User: The target is an ArsR family transcriptional regulator from Pseudomonas.

Target sequence: MLPLTALANSDRLRLLYLLSQGERNGSDLESMLGIQQPTLSQHLTVLRREELVKTRREGRQVFNRISTPAALAVIQTLYDQFCAGEAP

Starting nanobody, numbered sequentially along the chain: QVQLVESGGGSVQAGGSLRLSCAASGVTSSIAVMGWFRQAPGKQREFVAAISRRSGRTYYADSVKGRFTITRDNAKNTMYLQMDSLKPEDTAVYYCNAVTVYGDGTLSQYWGQGTQVTVSS

Predicted structure:
């Protein structure tokens, strides 16, 4: 079952879309999305709790990634339809 | 309000093929993604494949890549799963799934009743 409530926030959807394209640390996500702390950390906590995002540590940096292909399918489709501004 | 009806399940020997269909009805214009999940006895339901309704982009679980192919026929609001090179571990109830997006941004999921696939060695 997909945690659809976690996807029903535009900032979380944008965050997930960037993660669908590759792993990102928090610094990169802040700069790419323009989302400031503590809001970014709050979104990541929700996404990690719902198992949409997993983390790995590399030295002192924490990288975030999307954990499932089912989530990728929904995230990329929603972004393409509503956030990217692409015409069909 | 979307209804999903699966068909095409059955029994086959290992190495064989089956094709599942999932017909959608109701407010089908709201469907963004359709896909298949499966559940073997005593196991959790797991993702198999998905297809984006508008773009046709496909997604697969690693365990089925290269053996299963998901396609769609938007005119008939029907999704298909072609399952080739079947193995006993593919035995499960296969469920059709649709994720819908409504004009107010609401997301919903709908499930079919499931169709049994049994692969004998």
């Amino acid at each position: 079952m997909l945690p659809l409530t976690a996807l029903a926030n535009s900032d979380r959807l944008r965050l997930l879309y960037l993660l669908s394209q590759g792993e990102r640390n928090g610094s990169d996500l802040e700069s790419m999305l323009g989302i400031q702390q503590p809001t970014l950390s709050q979104h990541l906590t929700v996404l990690r709790r719902e198992e949409l995002v997993k983390t790995r540590r590399e030295g002192r940096q924490v990288f975030n990634r999307i954990s499932t292909p089912a989530a990728l399918a929904v995230i990329q489709t929603l972004y393409d339809q509503f956030c990217a501004g692409e015409a069909p | 309000q979307v209804q999903l009806v699966e068909s095409g399940g059955g029994s086959v020997q290992a190495g064989g093929s089956l094709r599942l269909s999932c017909a959608a009805s109701g407010v089908t214009s709201s469907i963004a993604v359709m896909g298949w999940f499966r559940q073997a006895p005593g196991k959790q339901r797991e993702f198999v494949a998905a297809i984006s309704r508008r773009s046709g982009r496909t997604y697969y679980a690693d365990s089925v890549k290269g053996r299963f192919t998901i396609t769609r026929d938007n005119a008939k609001n029907t999704m298909y799963l072609q399952m080739d090179s079947l193995k006993p571990e593919d035995t499960a109830v296969y469920y059709c799934n649709a994720v819908t997006v409504y004009g107010d941004g609401t997301l919903s999921q709908y499930w079919g009743q499931g169709t049994q696939v049994t692969v004998s060695s």

Advisor: Every structure and effect described here comes from comparing computed models of the complex, and none is measured.

User: The first round makes the replacements A32L, R54K and V101E in the nanobody. What happens?

Advisor: The modelled interaction is about as strong as before, though this is doubtful because the variant cannot be placed reliably on the target. Originally, binder Val101 rests against target Leu78 and Phe82, Ala32 grazes Thr77 and Gln81, and Arg54 grazes Gln81. The new contacts are unknown. The starting design remains the template, the best design so far, on which the next round builds.

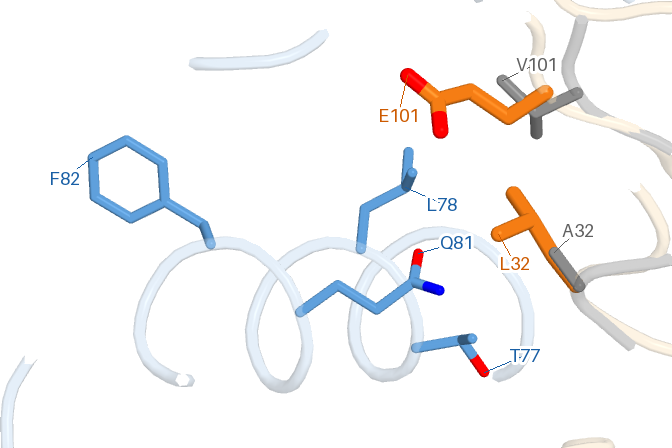
V101E and A32L near target Thr77, Leu78, Gln81 and Phe82, with old side chains gray, new ones orange and target residues blue. Throughout, dashed lines are the polar contacts of just the one model drawn; the text counts only contacts that most of the models share.

User: What does G35L do in CDR1?

Advisor: It makes the modelled interaction stronger. Binder Gly35 has no lasting contact, whereas leucine just reaches target Val74. Elsewhere, binder Leu107 picks up target Ala8, and binder Val33 lets go of Ala73. The direct contact is light, so the gain may come partly from a shift in how the nanobody sits. Leu35 joins the template.

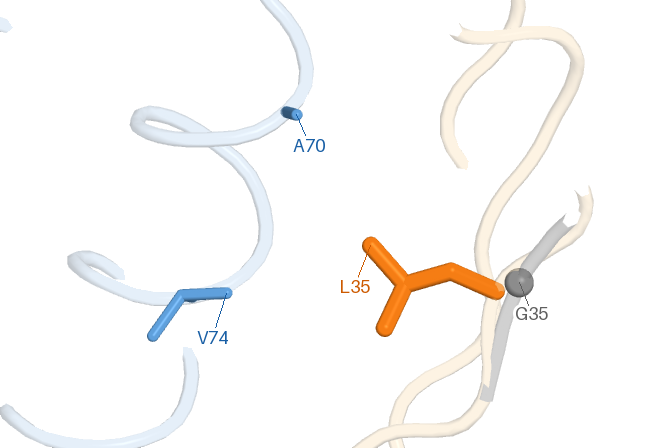
G35L with target Ala70 and Val74.

User: And D104E, in CDR3?

Advisor: This is predicted to be tolerated, with no real gain. Binder Asp104 makes no consistent contact, and glutamate, with the same charge and one more carbon, only brushes target Phe82. The template keeps aspartate.

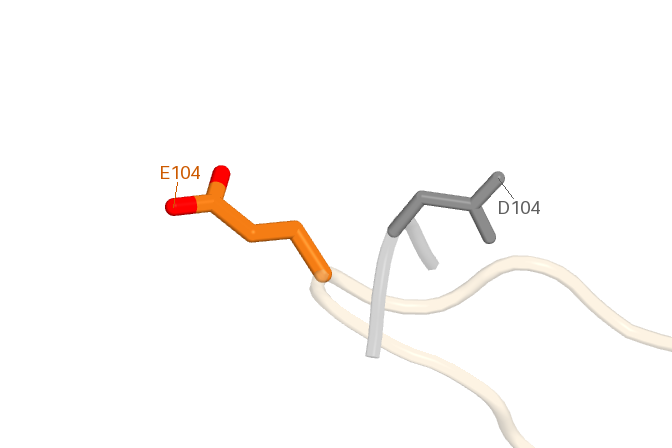
D104E, with no target residue near enough to be drawn.

User: How does V99I fare, in the same loop?

Advisor: The predicted strength hardly moves. Binder Val99 lies against target Leu4 and Val74, while isoleucine holds only Leu4. The extra methyl group finds no new partner, and Val99 stays.

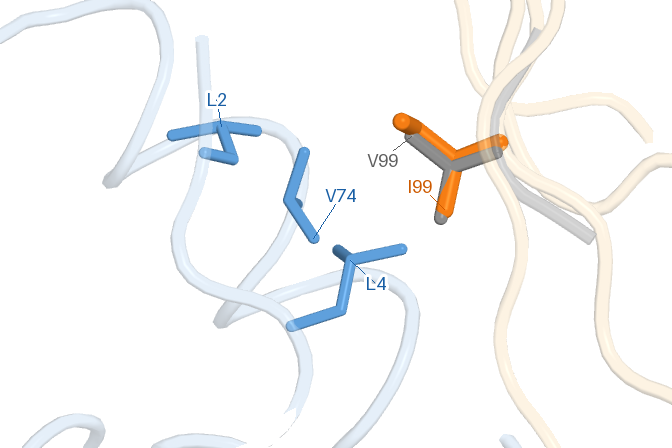
V99I with target Leu2, Leu4 and Val74.

User: What about R54V, V101Y and L107F together?

Advisor: The modelled interaction gets stronger. In CDR2, Arg54 only skims target Gln81, but valine settles against both Thr77 and Gln81. In CDR3, Tyr101 keeps valine's contact with target Phe82 and adds Leu78, while Phe107 covers the same Leu4, Leu7, Ala8 and Leu78 as leucine. Binder Val33 also regains target Ala73, and binder Leu35 meets Ala70.

Larger rings plausibly bury more of this hydrophobic surface, although no single replacement can take the credit. All three are carried forward.

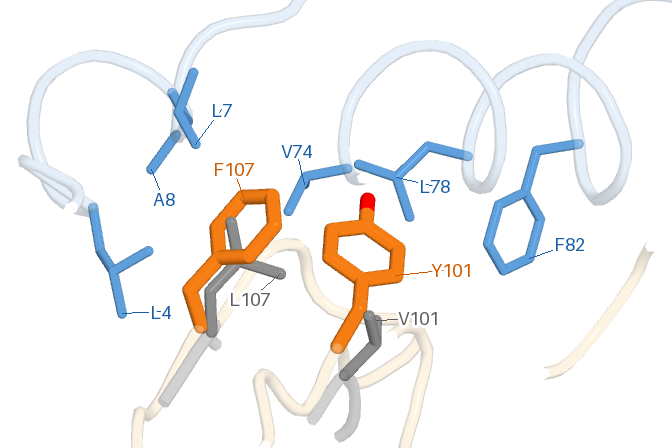
L107F and V101Y with target Leu4, Leu7, Ala8, Val74, Leu78 and Phe82.

User: What is the effect of S52N in CDR2?

Advisor: It is predicted to be very damaging. Binder Ser52 sits against target Thr77 and hydrogen-bonds to it, and with asparagine the model finds no dependable binding arrangement. An amide can form hydrogen bonds too, but it is probably too bulky for a place where a small hydroxyl fits. Serine is retained.

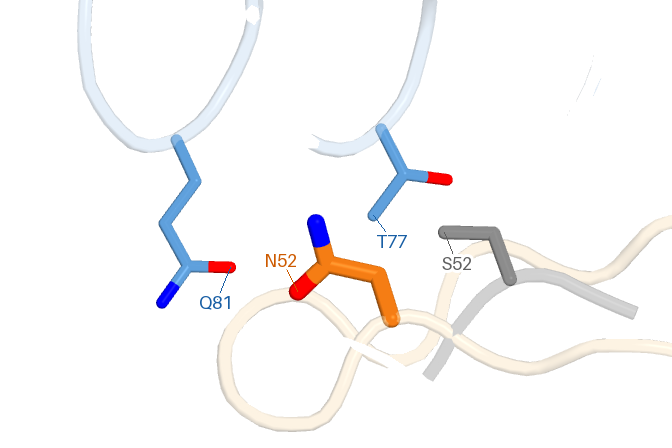
S52N with target Thr77 and Gln81.

User: Next comes G105Y, in CDR3.

Advisor: The prediction is that it is advantageous. Binder Gly105 merely grazes target Ala8, while tyrosine spreads over Ala8, Ser10 and Leu13. Nearby, binder Tyr101 trades target Phe82 for Pro88. The broad ring seems to cover surface that glycine, lacking a side chain, leaves open. The template now includes Tyr105.

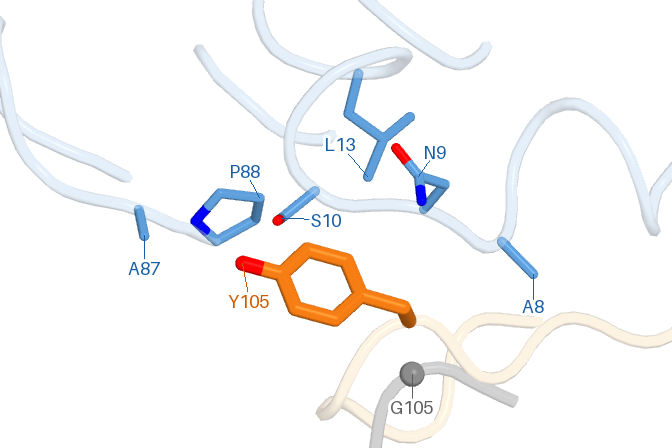
G105Y with target Ala8, Asn9, Ser10, Leu13, Ala87 and Pro88.

User: What does V99I do on this template?

Advisor: It leaves the modelled interaction much as it is. Binder Val99 here contacts target Val74, and isoleucine adds Leu2 and Leu4, but framework Phe47 of the binder loses target Ala70. The gain and the loss may offset each other. Valine stays.

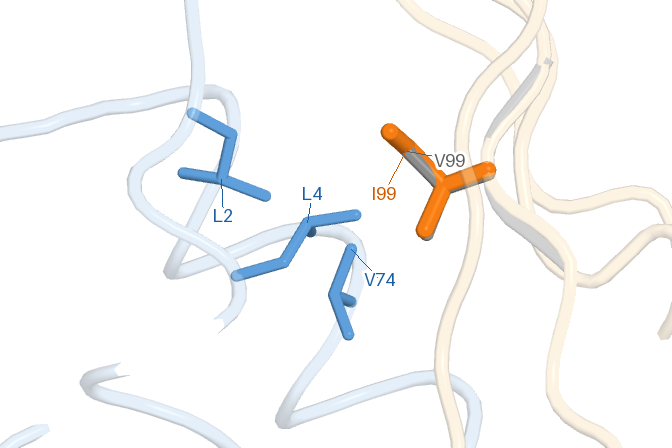
V99I beside target Leu2, Leu4 and Val74.

User: Suppose R57T, Y105L and F107G are combined.

Advisor: Then the modelled interaction gets much weaker. In CDR2, threonine loses the hydrogen bond that Arg57 makes to target Gln76. Leu105 keeps target Ala8 and Ser10 and adds Asn9 and Phe82, but gives up Leu13. Phe107 is nestled among target Leu4, Leu7, Ala8, Leu13 and Leu78, whereas glycine only skims Leu4. Binder Leu35 and Tyr101 also lose contacts.

Emptying that hydrophobic site is a likely cause, though the replacements are not tested separately. None is kept.

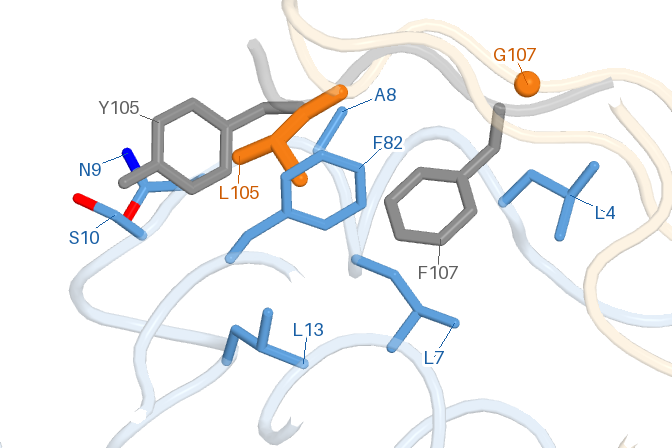
Y105L and F107G with target Leu4, Leu7, Ala8, Asn9, Ser10, Leu13 and Phe82.

User: How does D104E behave with Tyr105 beside it?

Advisor: It makes essentially no difference to the predicted strength. Neither acidic side chain engages the target consistently, and binder Tyr101 slips off target Pro88 at no evident cost. The template is unchanged.

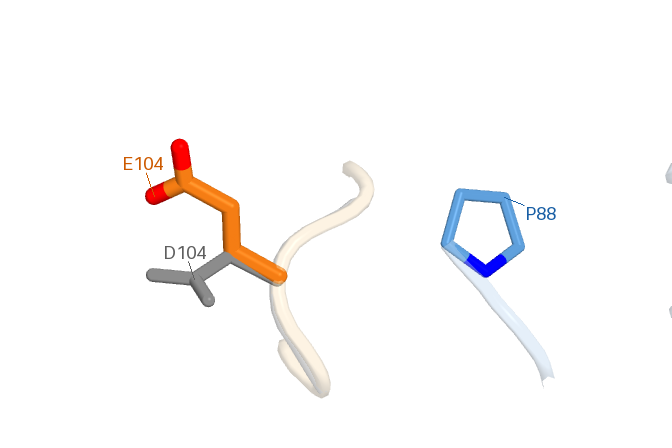
D104E with target Pro88.

User: And if A32H accompanies D104E?

Advisor: The pair is predicted to be neutral. In CDR1, histidine leans on target Thr77, which Ala32 only brushes, while Glu104 stays clear of the target. Binder Phe107 gains target Val74 but loses Ala8 and Leu78, which may cancel any benefit from histidine. Neither replacement is adopted.

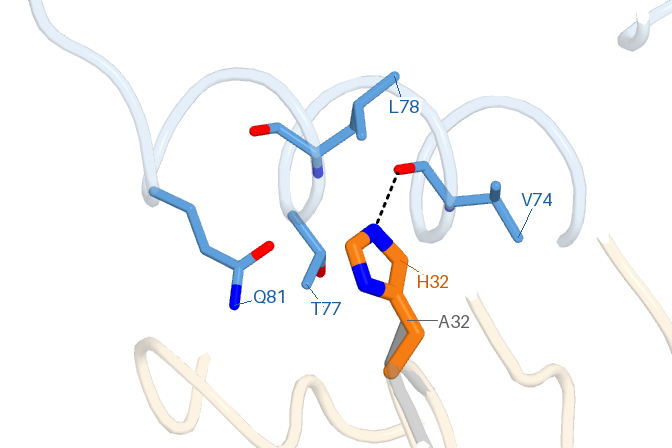
A32H with target Val74, Thr77, Leu78 and Gln81.

User: What comes of V99I with T106S?

Advisor: The modelled interaction stays about level. Binder Ile99 again adds target Leu2 and Leu4 to Val74, and neither threonine nor serine at binder position 106 has a stable partner. The contacts don't explain why the extra reach brings no gain. The template stands.

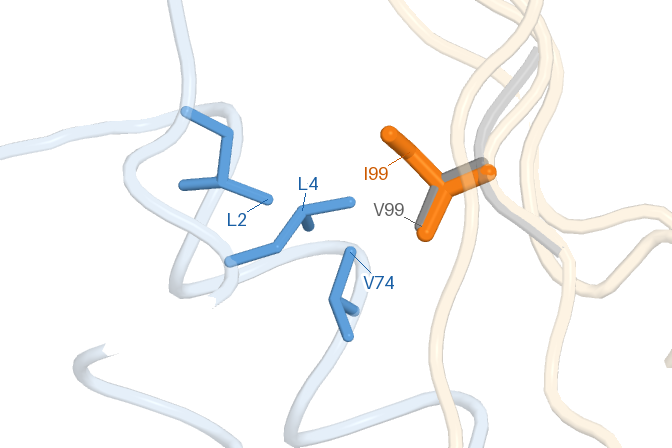
V99I alongside target Leu2, Leu4 and Val74.

User: This round combines V33I, Y59D and F107Y. What is the result?

Advisor: A far weaker interaction is predicted. In CDR1, Ile33 touches the same target Ala73, Val74 and Thr77 as valine. In CDR2, Tyr59 lies over target Leu72 and Ala73 and hydrogen-bonds to Gln76, but aspartate retains only Ala73. Tyr107 gains a hydrogen bond to the backbone of target Leu7 while losing Leu13, and several other binder contacts shift.

Trading the ring at 59 for a short, charged group is a plausible culprit, but the other two replacements may contribute. All are discarded.

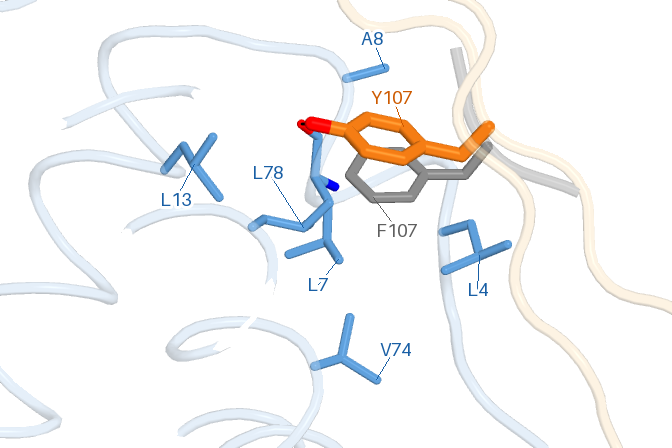
F107Y with target Leu4, Leu7, Ala8, Leu13, Val74 and Leu78.

User: What about Y105R alone?

Advisor: The modelled interaction weakens sharply. Of the tyrosine's target partners, Ala8, Ser10 and Leu13, arginine holds only Ala8. Binder Phe107 also loses target Leu13, and binder Tyr101 loses Pro88. A flexible, charged chain apparently cannot substitute for the flat ring, which may also brace its CDR3 neighbors. Tyr105 remains.

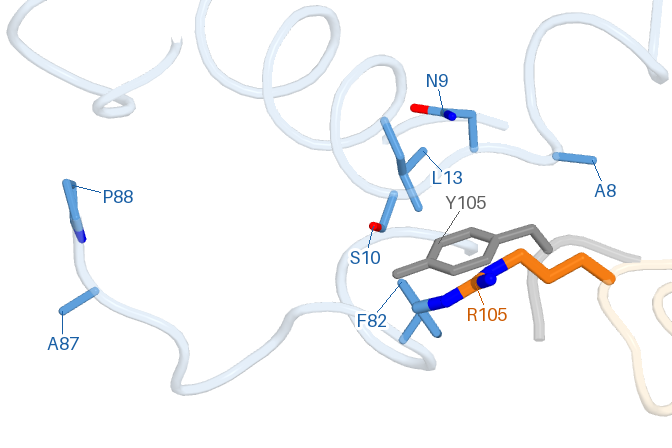
Y105R with target Ala8, Asn9, Ser10, Leu13, Phe82, Ala87 and Pro88.

User: How do S52A, Y101Q and S108K turn out?

Advisor: Together they are predicted to be highly damaging. Binder Ala52 still touches target Thr77 but has no hydroxyl for the hydrogen bond. Tyr101 rests on target Leu78 and Pro88, whereas glutamine only grazes Leu78 and Gln81. Lys108, like serine, just brushes target Leu4. Binder Val33, Leu35 and Val54 lose contacts too, while Phe37 and Val99 gain some.

The missing hydrogen bond and the missing ring could both matter. The template keeps its residues.

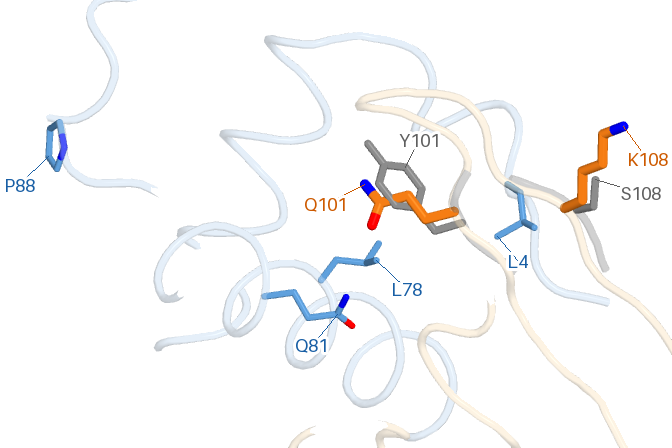
Y101Q and S108K with target Leu4, Leu78, Gln81 and Pro88.

User: What happens with A32L and S108G?

Advisor: This pair strengthens the modelled interaction. Where binder Ala32 only skims target Thr77, leucine fits against both Thr77 and Leu78. Gly108 touches target Leu4 as lightly as serine does. Binder Tyr101 regains target Phe82, while binder Val54 loses Gln81 and Phe107 loses Ala8.

Leucine's added hydrophobic contact is the more visible explanation, but glycine could help by letting CDR3 bend differently. Both enter the template.

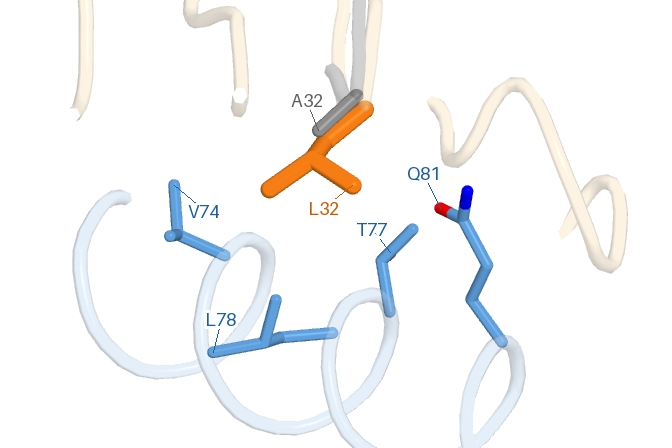
A32L with target Val74, Thr77, Leu78 and Gln81.

User: And L35V, A50H and Y105R?

Advisor: They are predicted to be severely damaging, and no trustworthy arrangement of the complex emerges. In the template, binder Leu35 contacts target Ala70, Ala50 in CDR2 grazes Ala73, and Tyr105 covers Ala8, Ser10 and Leu13. Y105R is harmful by itself in the earlier prediction and may be enough here, so little can be concluded about the other two. None is carried forward.

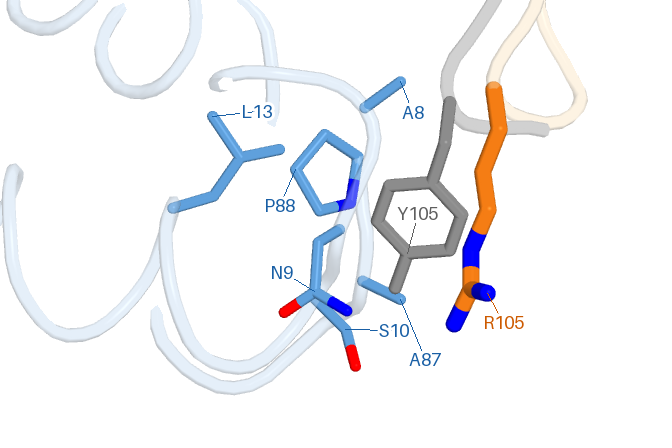
Y105R, overlaid on the template's pose, with target Ala8, Asn9, Ser10, Leu13, Ala87 and Pro88.

User: What does S52I do?

Advisor: The modelled interaction becomes far weaker, and the nanobody has no well-defined position on the target. Isoleucine cannot make the hydrogen bond from binder Ser52 to target Thr77, and its branched side chain probably crowds the site. Along with the asparagine and alanine variants, this suggests that both small size and a hydroxyl matter. Ser52 stays.

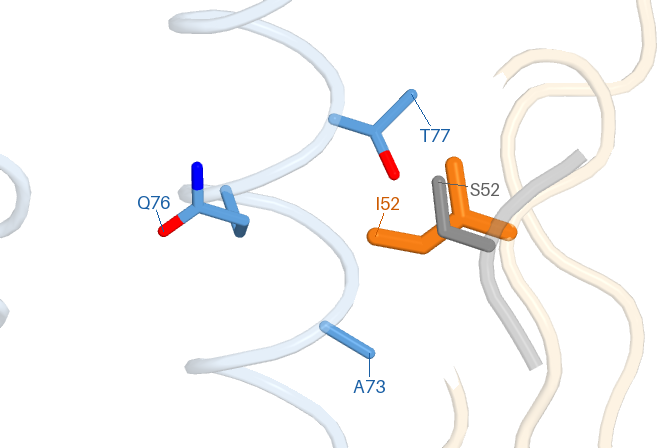
S52I with target Ala73, Gln76 and Thr77.

User: Which design is best overall?

Advisor: The template carrying A32L, G35L, R54V, V101Y, G105Y, L107F and S108G. Its interface is modelled with confidence, and it is predicted to bind far more strongly than the starting nanobody.

Its sequence is: QVQLVESGGGSVQAGGSLRLSCAASGVTSSILVMLWFRQAPGKQREFVAAISRVSGRTYYADSVKGRFTITRDNAKNTMYLQMDSLKPEDTAVYYCNAVTYYGDYTFGQYWGQGTQVTVSS

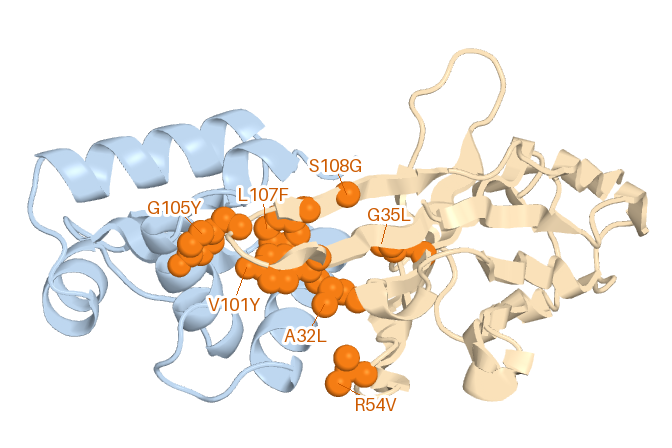
The whole final complex, with the target pale blue, the binder pale orange and side chains that differ from the start as orange spheres.

User: So what does this target want from a binder?

Advisor: The predictions favor broad hydrophobic coverage from CDR3. Binder Phe107 sits among target Leu4, Leu7, Leu13 and Leu78, and Tyr105 covers Ala8, Ser10 and Leu13. Tyr101 lies against target Leu78, Phe82 and Pro88, hydrogen-bonding to the Pro88 backbone.

Along the target helix from Pro69 to Gln81, they favor aliphatic side chains in the binder: Leu32, Val33, Leu35, Val54 and Val99. Binder Ser52 supplies a small hydroxyl for target Thr77, while Arg57 and Tyr59 hydrogen-bond to Gln76. Binder Phe47 on target Pro69 and Ala70, Gln109 on the Leu2 backbone and Trp111 on Met1 complete the interface, though none is varied. Conservative replacements at binder positions 99, 104 and 106 offer no predicted gain.

The clearest things to avoid are larger residues at binder position 52 and arginine at 105. On the less direct evidence of combined replacements, the predictions also favor keeping Arg57 and the rings at 59, 101 and 107 over smaller or more polar side chains.